The site on the ribonuclease VapC poses a problem of mixed chemistry: greasy and aromatic side chains lie among charged ones, and a binder has to cover the former without stranding the latter.

The target sequence is: MYMLDTNICIYIIKNKPASVRAKFEQMQIGDVAMSMITFGELEYGALRSQNAIRQLQIIDDLSRYIPVLAMQQEVAKTYAEIRADLTSKGTPIGNNDLWIAAHARTIGATLVSNNTKEFVRVDGLKLENWV

The starting minibinder, which touches it through two helices, is: MKKEDKEEITKNALKILIRLFDIKRILQDILEINERSGSDKEIKDMLEDMIEIIDRLMELTLKIAEKVRQ

This is the structural model for those sequences.
Amino acid sequence: MYMLDTNICIYIIKNKPASVRAKFEQMQIGDVAMSMITFGELEYGALRSQNAIRQLQIIDDLSRYIPVLAMQQEVAKTYAEIRADLTSKGTPIGNNDLWIAAHARTIGATLVSNNTKEFVRVDGLKLENWV
Amino acid sequence: MKKEDKEEITKNALKILIRLFDIKRILQDILEINERSGSDKEIKDMLEDMIEIIDRLMELTLKIAEKVRQ
């Protein structure tokens, strides 16, 4: 299972860069998903756009084959553990990224992100960059 | 059906879906250009019909993938 972060989903929508599309085309239905946090970020971006109706339709179409995963209560426990660890090391990451990392780690998914510099700080997180 | 054949079908279904997704976006772009450039009704009707056909193809492709994965 691969969990795609918000930026990777945007790259799929925009059909660039070519490396993301090449990797995505090697996948099957059921191999890829997004966190509900990513879905919220995509929806927010759509609502701020000049053509919100069209952008919301694009996100709806995407979600038909990249499912939006709800978060179990366990994700919040993992979030607290990761946050406490990163705070003690003085190396915090952004709050939405922290939730996405917690979600991926809880379900044992590989997180796909172009922002590997921050996510490598999270212990026990499987991480790939398709860019 | 063999496991390998199921995997190949679901992989090709994803390839179809992402291409249909891209085509739909291009059709929507053409529709927007037509609307701001004189709003030719016959062109509008054809583009809307094409988008409807794309949506049906995406739906059927997803149904094939779901049936194969069961």
């Amino acid at each position: 299972m691969y969990m795609l972060d918000t930026n990777i989903c945007i790259y799929i929508i925009k059909n660039k860069p070519a490396s993301v599309r090449a990797k995505f085309e090697q996948m099957q239905i059921g191999d890829v998903a997004m966190s509900m946090i990513t879905f919220g970020e995509l929806e927010y971006g759509a609502l701020r756009s000049q053509n919100a109706i069209r952008q919301l339709q694009i996100i709806d179409d995407l979600s038909r084959y990249i499912p939006v995963l709800a978060m179990q209560q366990e994700v919040a426990k993992t979030y607290a553990e990761i946050r406490a660890d990163l705070t003690s090391k003085g190396t915090p990451i952004g709050n939405n990224d922290l939730w996405i990392a917690a979600h991926a780690r809880t379900i044992g998914a590989t997180l796909v992100s172009n922002n590997t510099k921050e996510f490598v700080r999270v212990d026990g997180l499987k991480l790939e960059n398709w860019v | 059906m063999k496991k390998e054949d199921k995997e190949e079908i679901t992989k090709n279904a994803l390839k179809i879906l992402i291409r249909l997704f891209d085509i739909k976006r291009i059709l929507q772009d053409i529709l927007e250009i037509n609307e701001r450039s004189g709003s030719d009704k016959e062109i509008k009707d054809m583009l809307e019909d094409m988008i409807e056909i794309i949506d049906r193809l995406m739906e059927l492709t997803l149904k094939i993938a779901e049936k194969v994965r069961q």

Every structure and outcome here is computed, and no affinity has been measured. Swaps always name binder residues, and each candidate is compared with its parent, the best design so far.

The first candidate combines R19A, Q28I and L62G. Binder R19 pairs with target E25, while binder Q28 and L62 rest on target R54 and R64. The variant is predicted to be the weaker binder. I28 still meets target R54, but A19 and G62 hold nothing steadily, and glycine may also loosen the second helix.

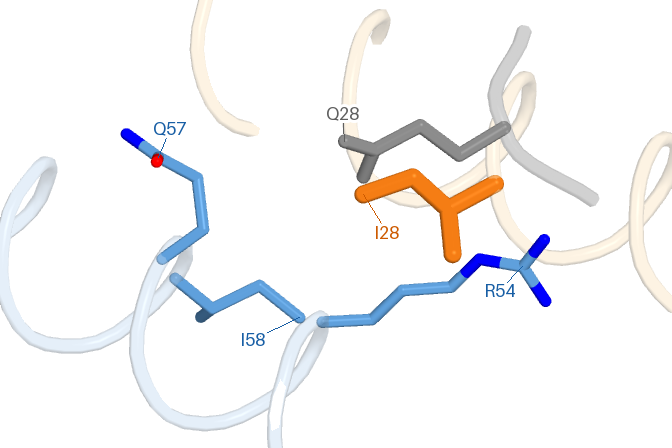
Q28I beside target R54, Q57 and I58, with the old side chain gray, the new one orange and target residues blue. Here and below, any dashes link polar atoms that lie close in one sampled model; the text goes by what most predictions agree on, which may be fewer bonds.

L14R and F21S replace two hydrophobic residues, the leucine lying against target F24, I29 and Y65, the phenylalanine against target I13, I58, L62 and Y65. On this prediction, binding weakens. R14 finds backbone hydrogen bonds, but S21 only grazes target Y65, so the new polar contacts probably cannot repay the lost burial.

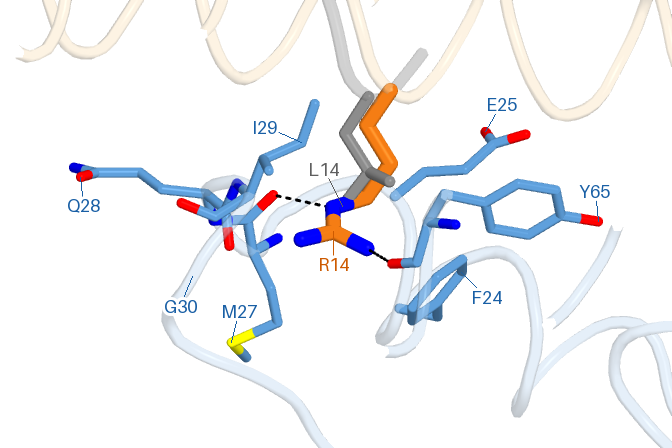
L14R among target F24, M27, Q28, I29 and Y65.

Next come T10S, K11R and L17A. Binder T10 hydrogen-bonds to target Q28, K11 lies along target Q26 and Q28, and L17 touches target Y65. The modeled complex suggests tighter binding, and this becomes the parent. R11 and A17 keep those partners, S10 hydrogen-bonds to the backbone of target I29, and binder M58 reaches target Y65. Smaller side chains may let the helices settle closer, though no swap is tested alone.

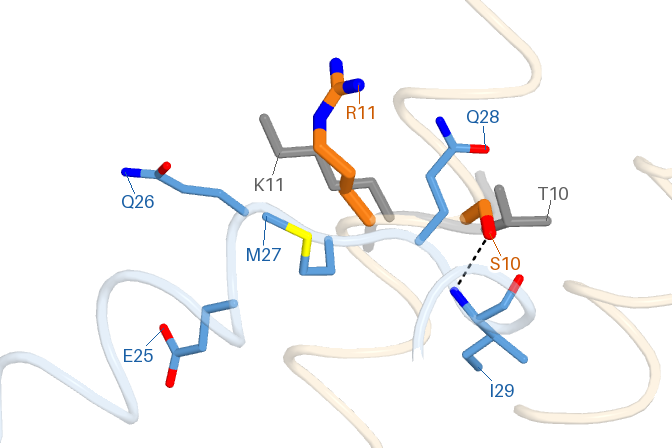
K11R and T10S beside target Q26, Q28 and I29.

R11D, R19Y and R69L remove arginines that engage, respectively, target Q26 and Q28, target E25, and the backbone of target I29. Predicted affinity turns out far lower. D11 and L69 barely reach the target, and Y19 has no steady partner. Lost reach and lost positive charge near target E25 are both plausible causes.

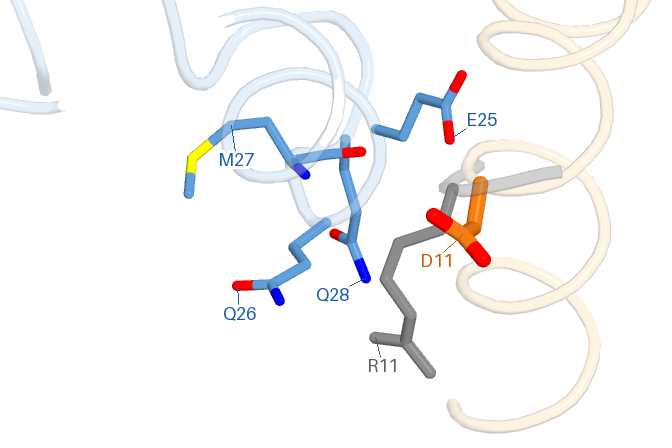
R11D near target E25, Q26, M27 and Q28.

In the parent, D22 pairs with target R21 and A65 touches target I29. With D22E and A65F, the binder is likely to hold much less avidly. Both contacts survive and E22 adds target N15, but binder S10 loses its backbone hydrogen bond. The extra bulk may shift the helices, although the contacts hardly explain so large a drop.

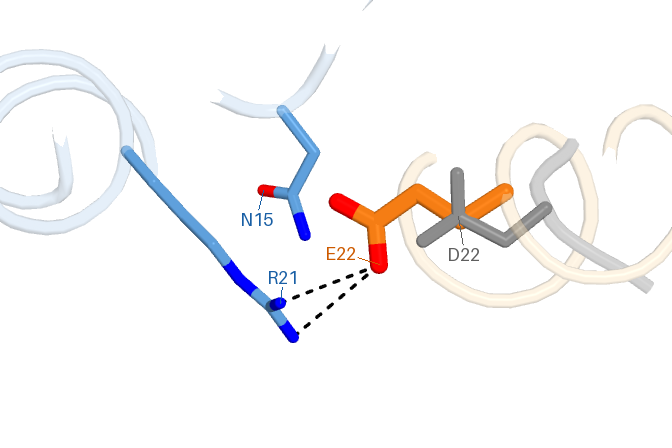
D22E with target N15 and R21.

E7Q, K15Y and E32K alter a residue resting on target Q28, one brushing target E25, and one bonded to target N51 and R54. The computed effect on binding is unfavorable. Q7 keeps its contact and Y15 leans on target E25, but K32 puts a positive charge beside target R54. Trading a salt bridge for repulsion is the likeliest cost.

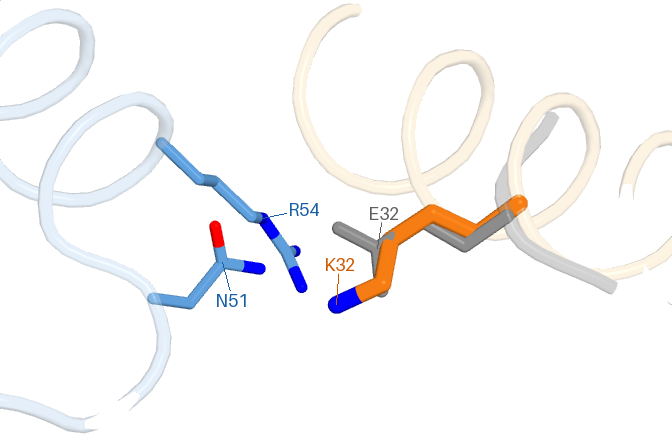
E32K facing target N51 and R54.

L14D and E59D change the leucine against target F24, I29 and Y65 and a glutamate at the fringe of target R64. The resulting variant is modeled as the weaker binder. D59 gains a salt bridge to target R64, but D14 retains only target I29. As with arginine, a charge seems poorly suited to this greasy spot.

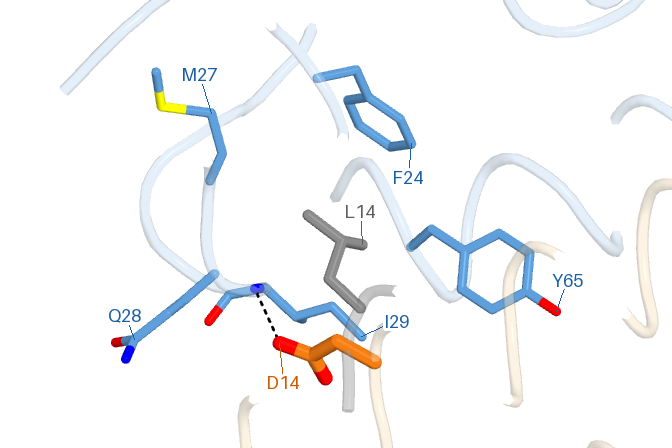
L14D among target F24, M27, I29 and Y65.

R11F, R19E and L62M come together, at positions contacting target Q26 and Q28, E25, and R64, respectively. This prediction has binding much weaker. F11 shifts to target E25 and Q26, M62 moves to target I29 and Y65, and E19 confronts target E25 with its own charge. That repulsion is a reasonable suspect, though all three swaps may contribute.

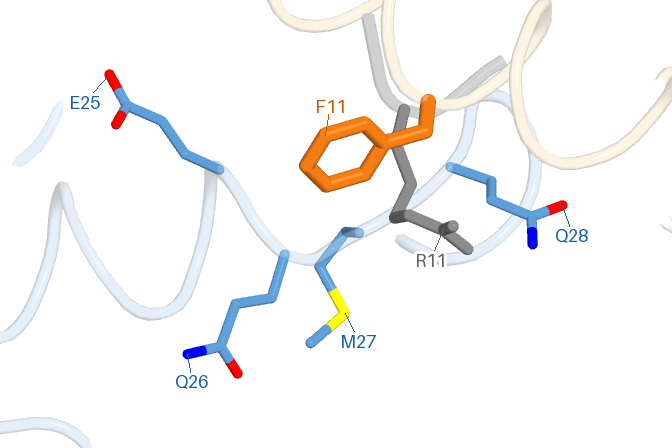
R11F beside target E25, Q26 and Q28.

E7D and I18A shorten residues that lie on target Q28 and on target R21, E25 and Y65. The model suggests essentially no change in binding, and the parent stays. D7 keeps its partner while A18 makes only glancing contact, which hints that the isoleucine contributes little.

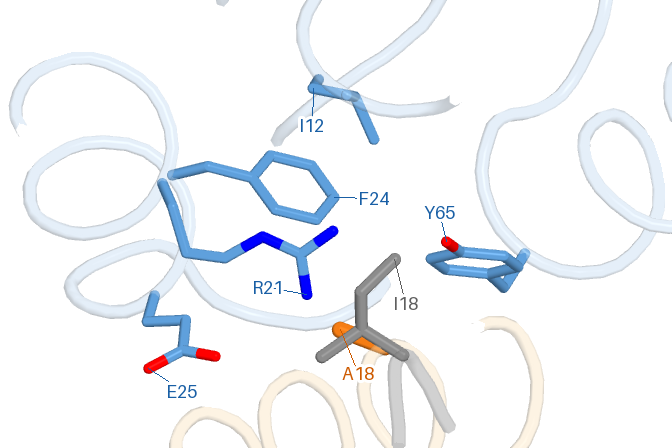
I18A near target R21, F24, E25 and Y65.

R11T and A17R exchange the arginine along target Q26 and Q28 and the alanine against target Y65. Computed affinity falls sharply. T11 scarcely reaches its neighbors. R17 hydrogen-bonds to the backbone of target R64, but binder L14, F21 and L62 each lose packing, as though the long side chain props the interface open.

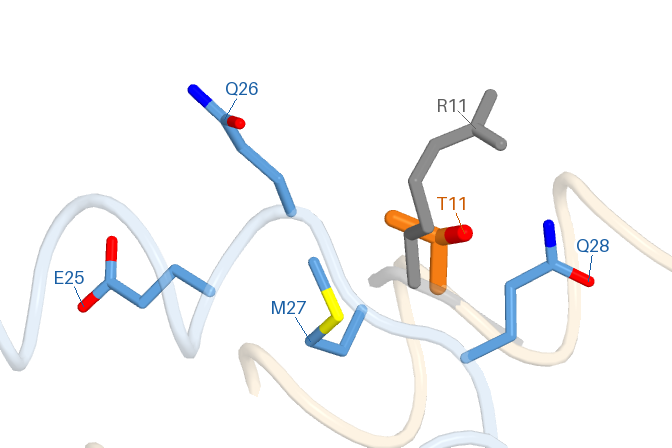
R11T near target Q26, M27 and Q28.

D22V and L62M act on the salt bridge to target R21 and the packing against target R64. This candidate is expected to bind far less avidly than the parent. V22 touches target N15 but cannot pair with the arginine, and M62 again turns toward target I29 and Y65. Either the lost charge or the relocated side chain could be responsible.

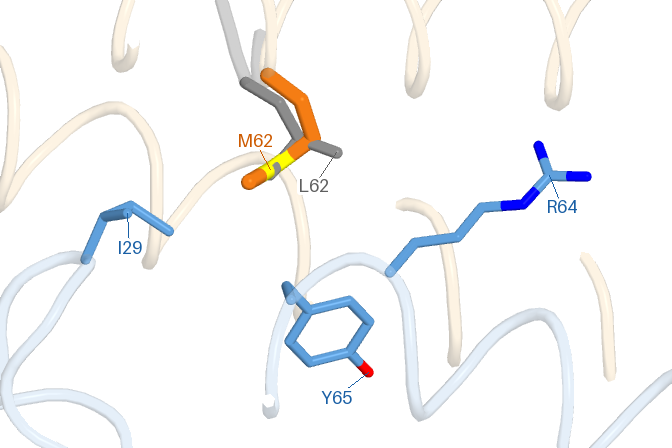
L62M among target I29, R64 and Y65.

K15R and R25Q follow. Binder K15 skims target E25, and R25 hydrogen-bonds to the backbone of target I13 while sitting near target R21 and R54. The predicted effect is neutral, so neither swap is kept. R15 packs against target E25, and Q25 trades target I13 for I58. Relief from like-charge repulsion may offset the missing hydrogen bond.

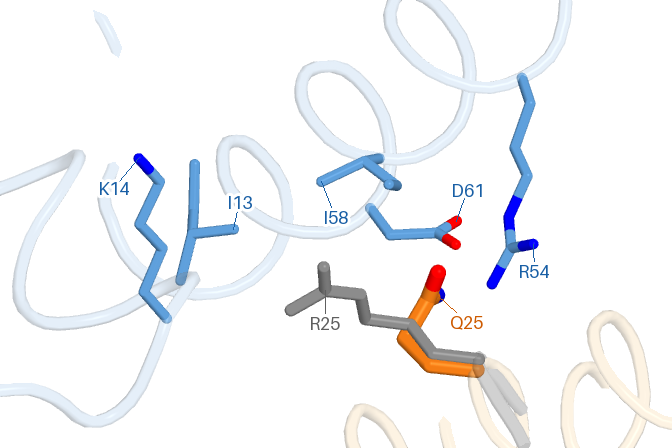
R25Q between target I13, R54 and I58.

L14M and I18H revisit the leucine beside target F24, I29 and Y65 and the isoleucine on target R21, E25 and Y65. The variant is predicted to be the stronger binder and becomes the parent. M14 preserves the leucine's contacts, while H18 packs against target F24 and hydrogen-bonds to target N15, Y65 and the I12 backbone. A polar ring plausibly suits this border between greasy and polar surface, though methionine may share the credit.

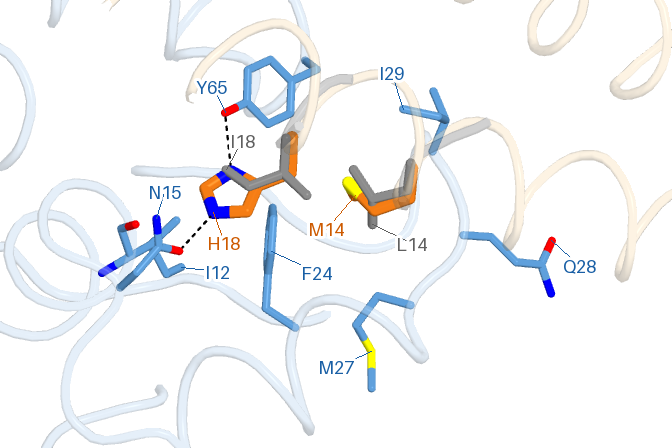
L14M and I18H with target I12, N15, F24, I29 and Y65.

Q28T and L62V shorten a glutamine now barely meeting target R54 and Q57 and a leucine now on target R64 and Y65. By this prediction binding strengthens, and both swaps carry forward. T28 packs against target R54, V62 keeps target Y65, and binder R69 gains a salt bridge to target D31. The compact side chains may allow a closer seating.

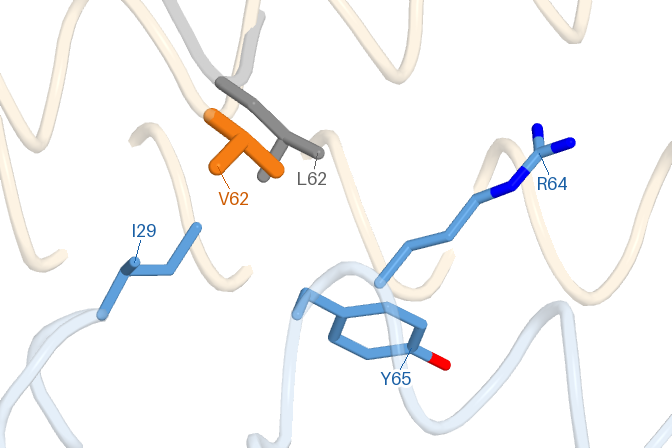
L62V beside target I29, R64 and Y65.

R11V and F21W replace the arginine on target Q26 and Q28 and the ring among target I13, I58, L62 and Y65. The modeled complex points to looser binding. Both keep their partners, and W21 adds a hydrogen bond to the backbone of target I58, but binder E32 and V62 lose packing. The larger ring may displace the binder, or the arginine may be missed.

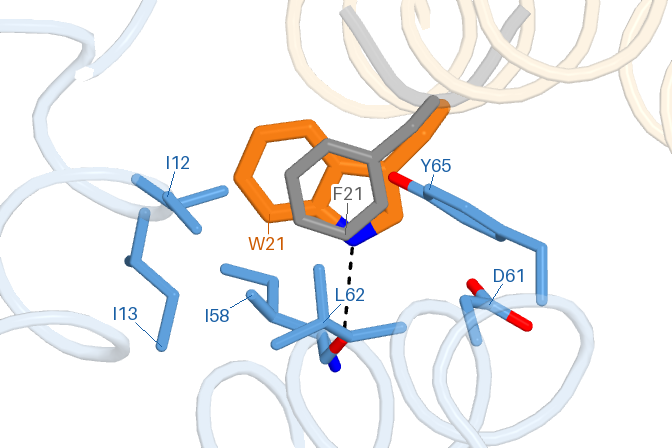
F21W among target I13, I58, D61, L62 and Y65.

R11N, F21Y and V62E alter those same two positions and the valine on target Y65. Predicted affinity comes out far lower. The binder cannot be placed with confidence, so there are no new contacts to interpret. Bringing a hydroxyl and a carboxylate into hydrophobic packing could be costly, but that is conjecture.

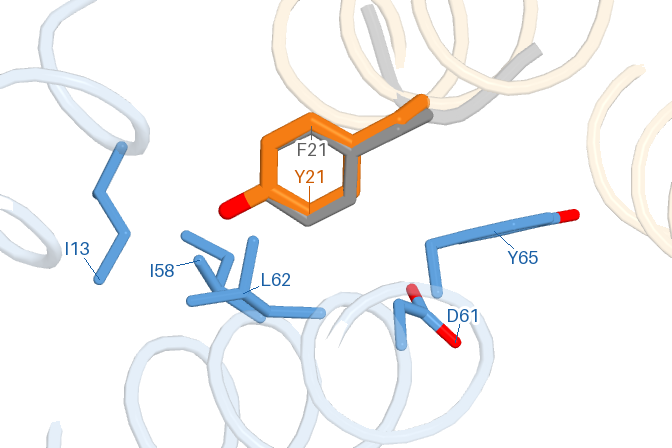
F21Y with target I13, I58, L62 and Y65.

R25Q is paired with D49E, changing the arginine against target I13 and an aspartate with no steady target contact. The variant is likely to bind about as well as the parent, which stays. Q25 again moves to target I58 and keeps a main-chain hydrogen bond to target R54, while E49 remains unengaged. Arginine appears dispensable here.

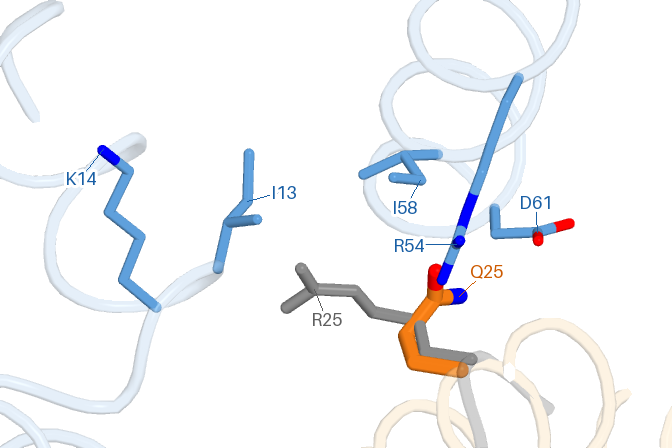
R25Q beside target I13, R54 and I58.

The best design carries T10S, K11R, L14M, L17A, I18H, Q28T and L62V. It has a confidently modeled interface and is predicted to bind far better than the start.

Its sequence is: MKKEDKEEISRNAMKIAHRLFDIKRILTDILEINERSGSDKEIKDMLEDMIEIIDRLMELTVKIAEKVRQ

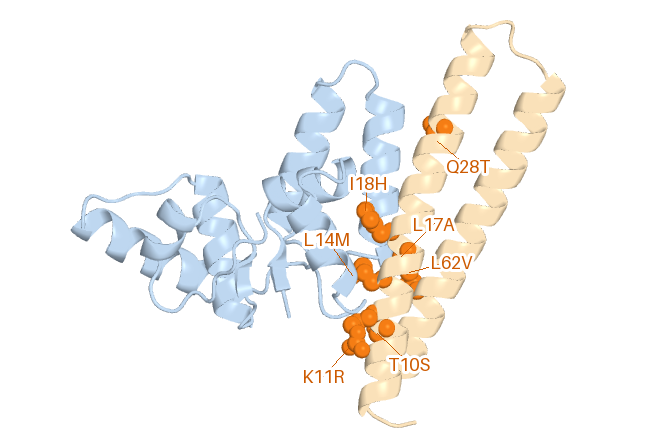
The final complex, with the target pale blue, the binder pale orange and side chains that differ from the start as orange spheres.

For this target, the predictions favor a hydrophobic center on the binder's first helix: methionine or leucine at 14 against target F24, I29 and Y65, and phenylalanine at 21 against target I13, I58 and L62. Beside it, they favor histidine at 18, bonding to target N15 and Y65, and compact residues at 10, 17, 28, 62 and 65. Around the edge, they favor a long basic side chain at 11 along target Q26 and Q28, and complementary charges: binder R19 with target E25, D22 with target R21, E32 with target R54, and R69 with target D31. Position 25 accepts arginine or glutamine.

The predictions disfavor charge at 14, the smaller, larger or more polar replacements tried at 21, bulk at 17 or 65, and like charges facing target E25 or R54. Because the swaps always come in groups, these preferences are inferences, firmest where several candidates agree.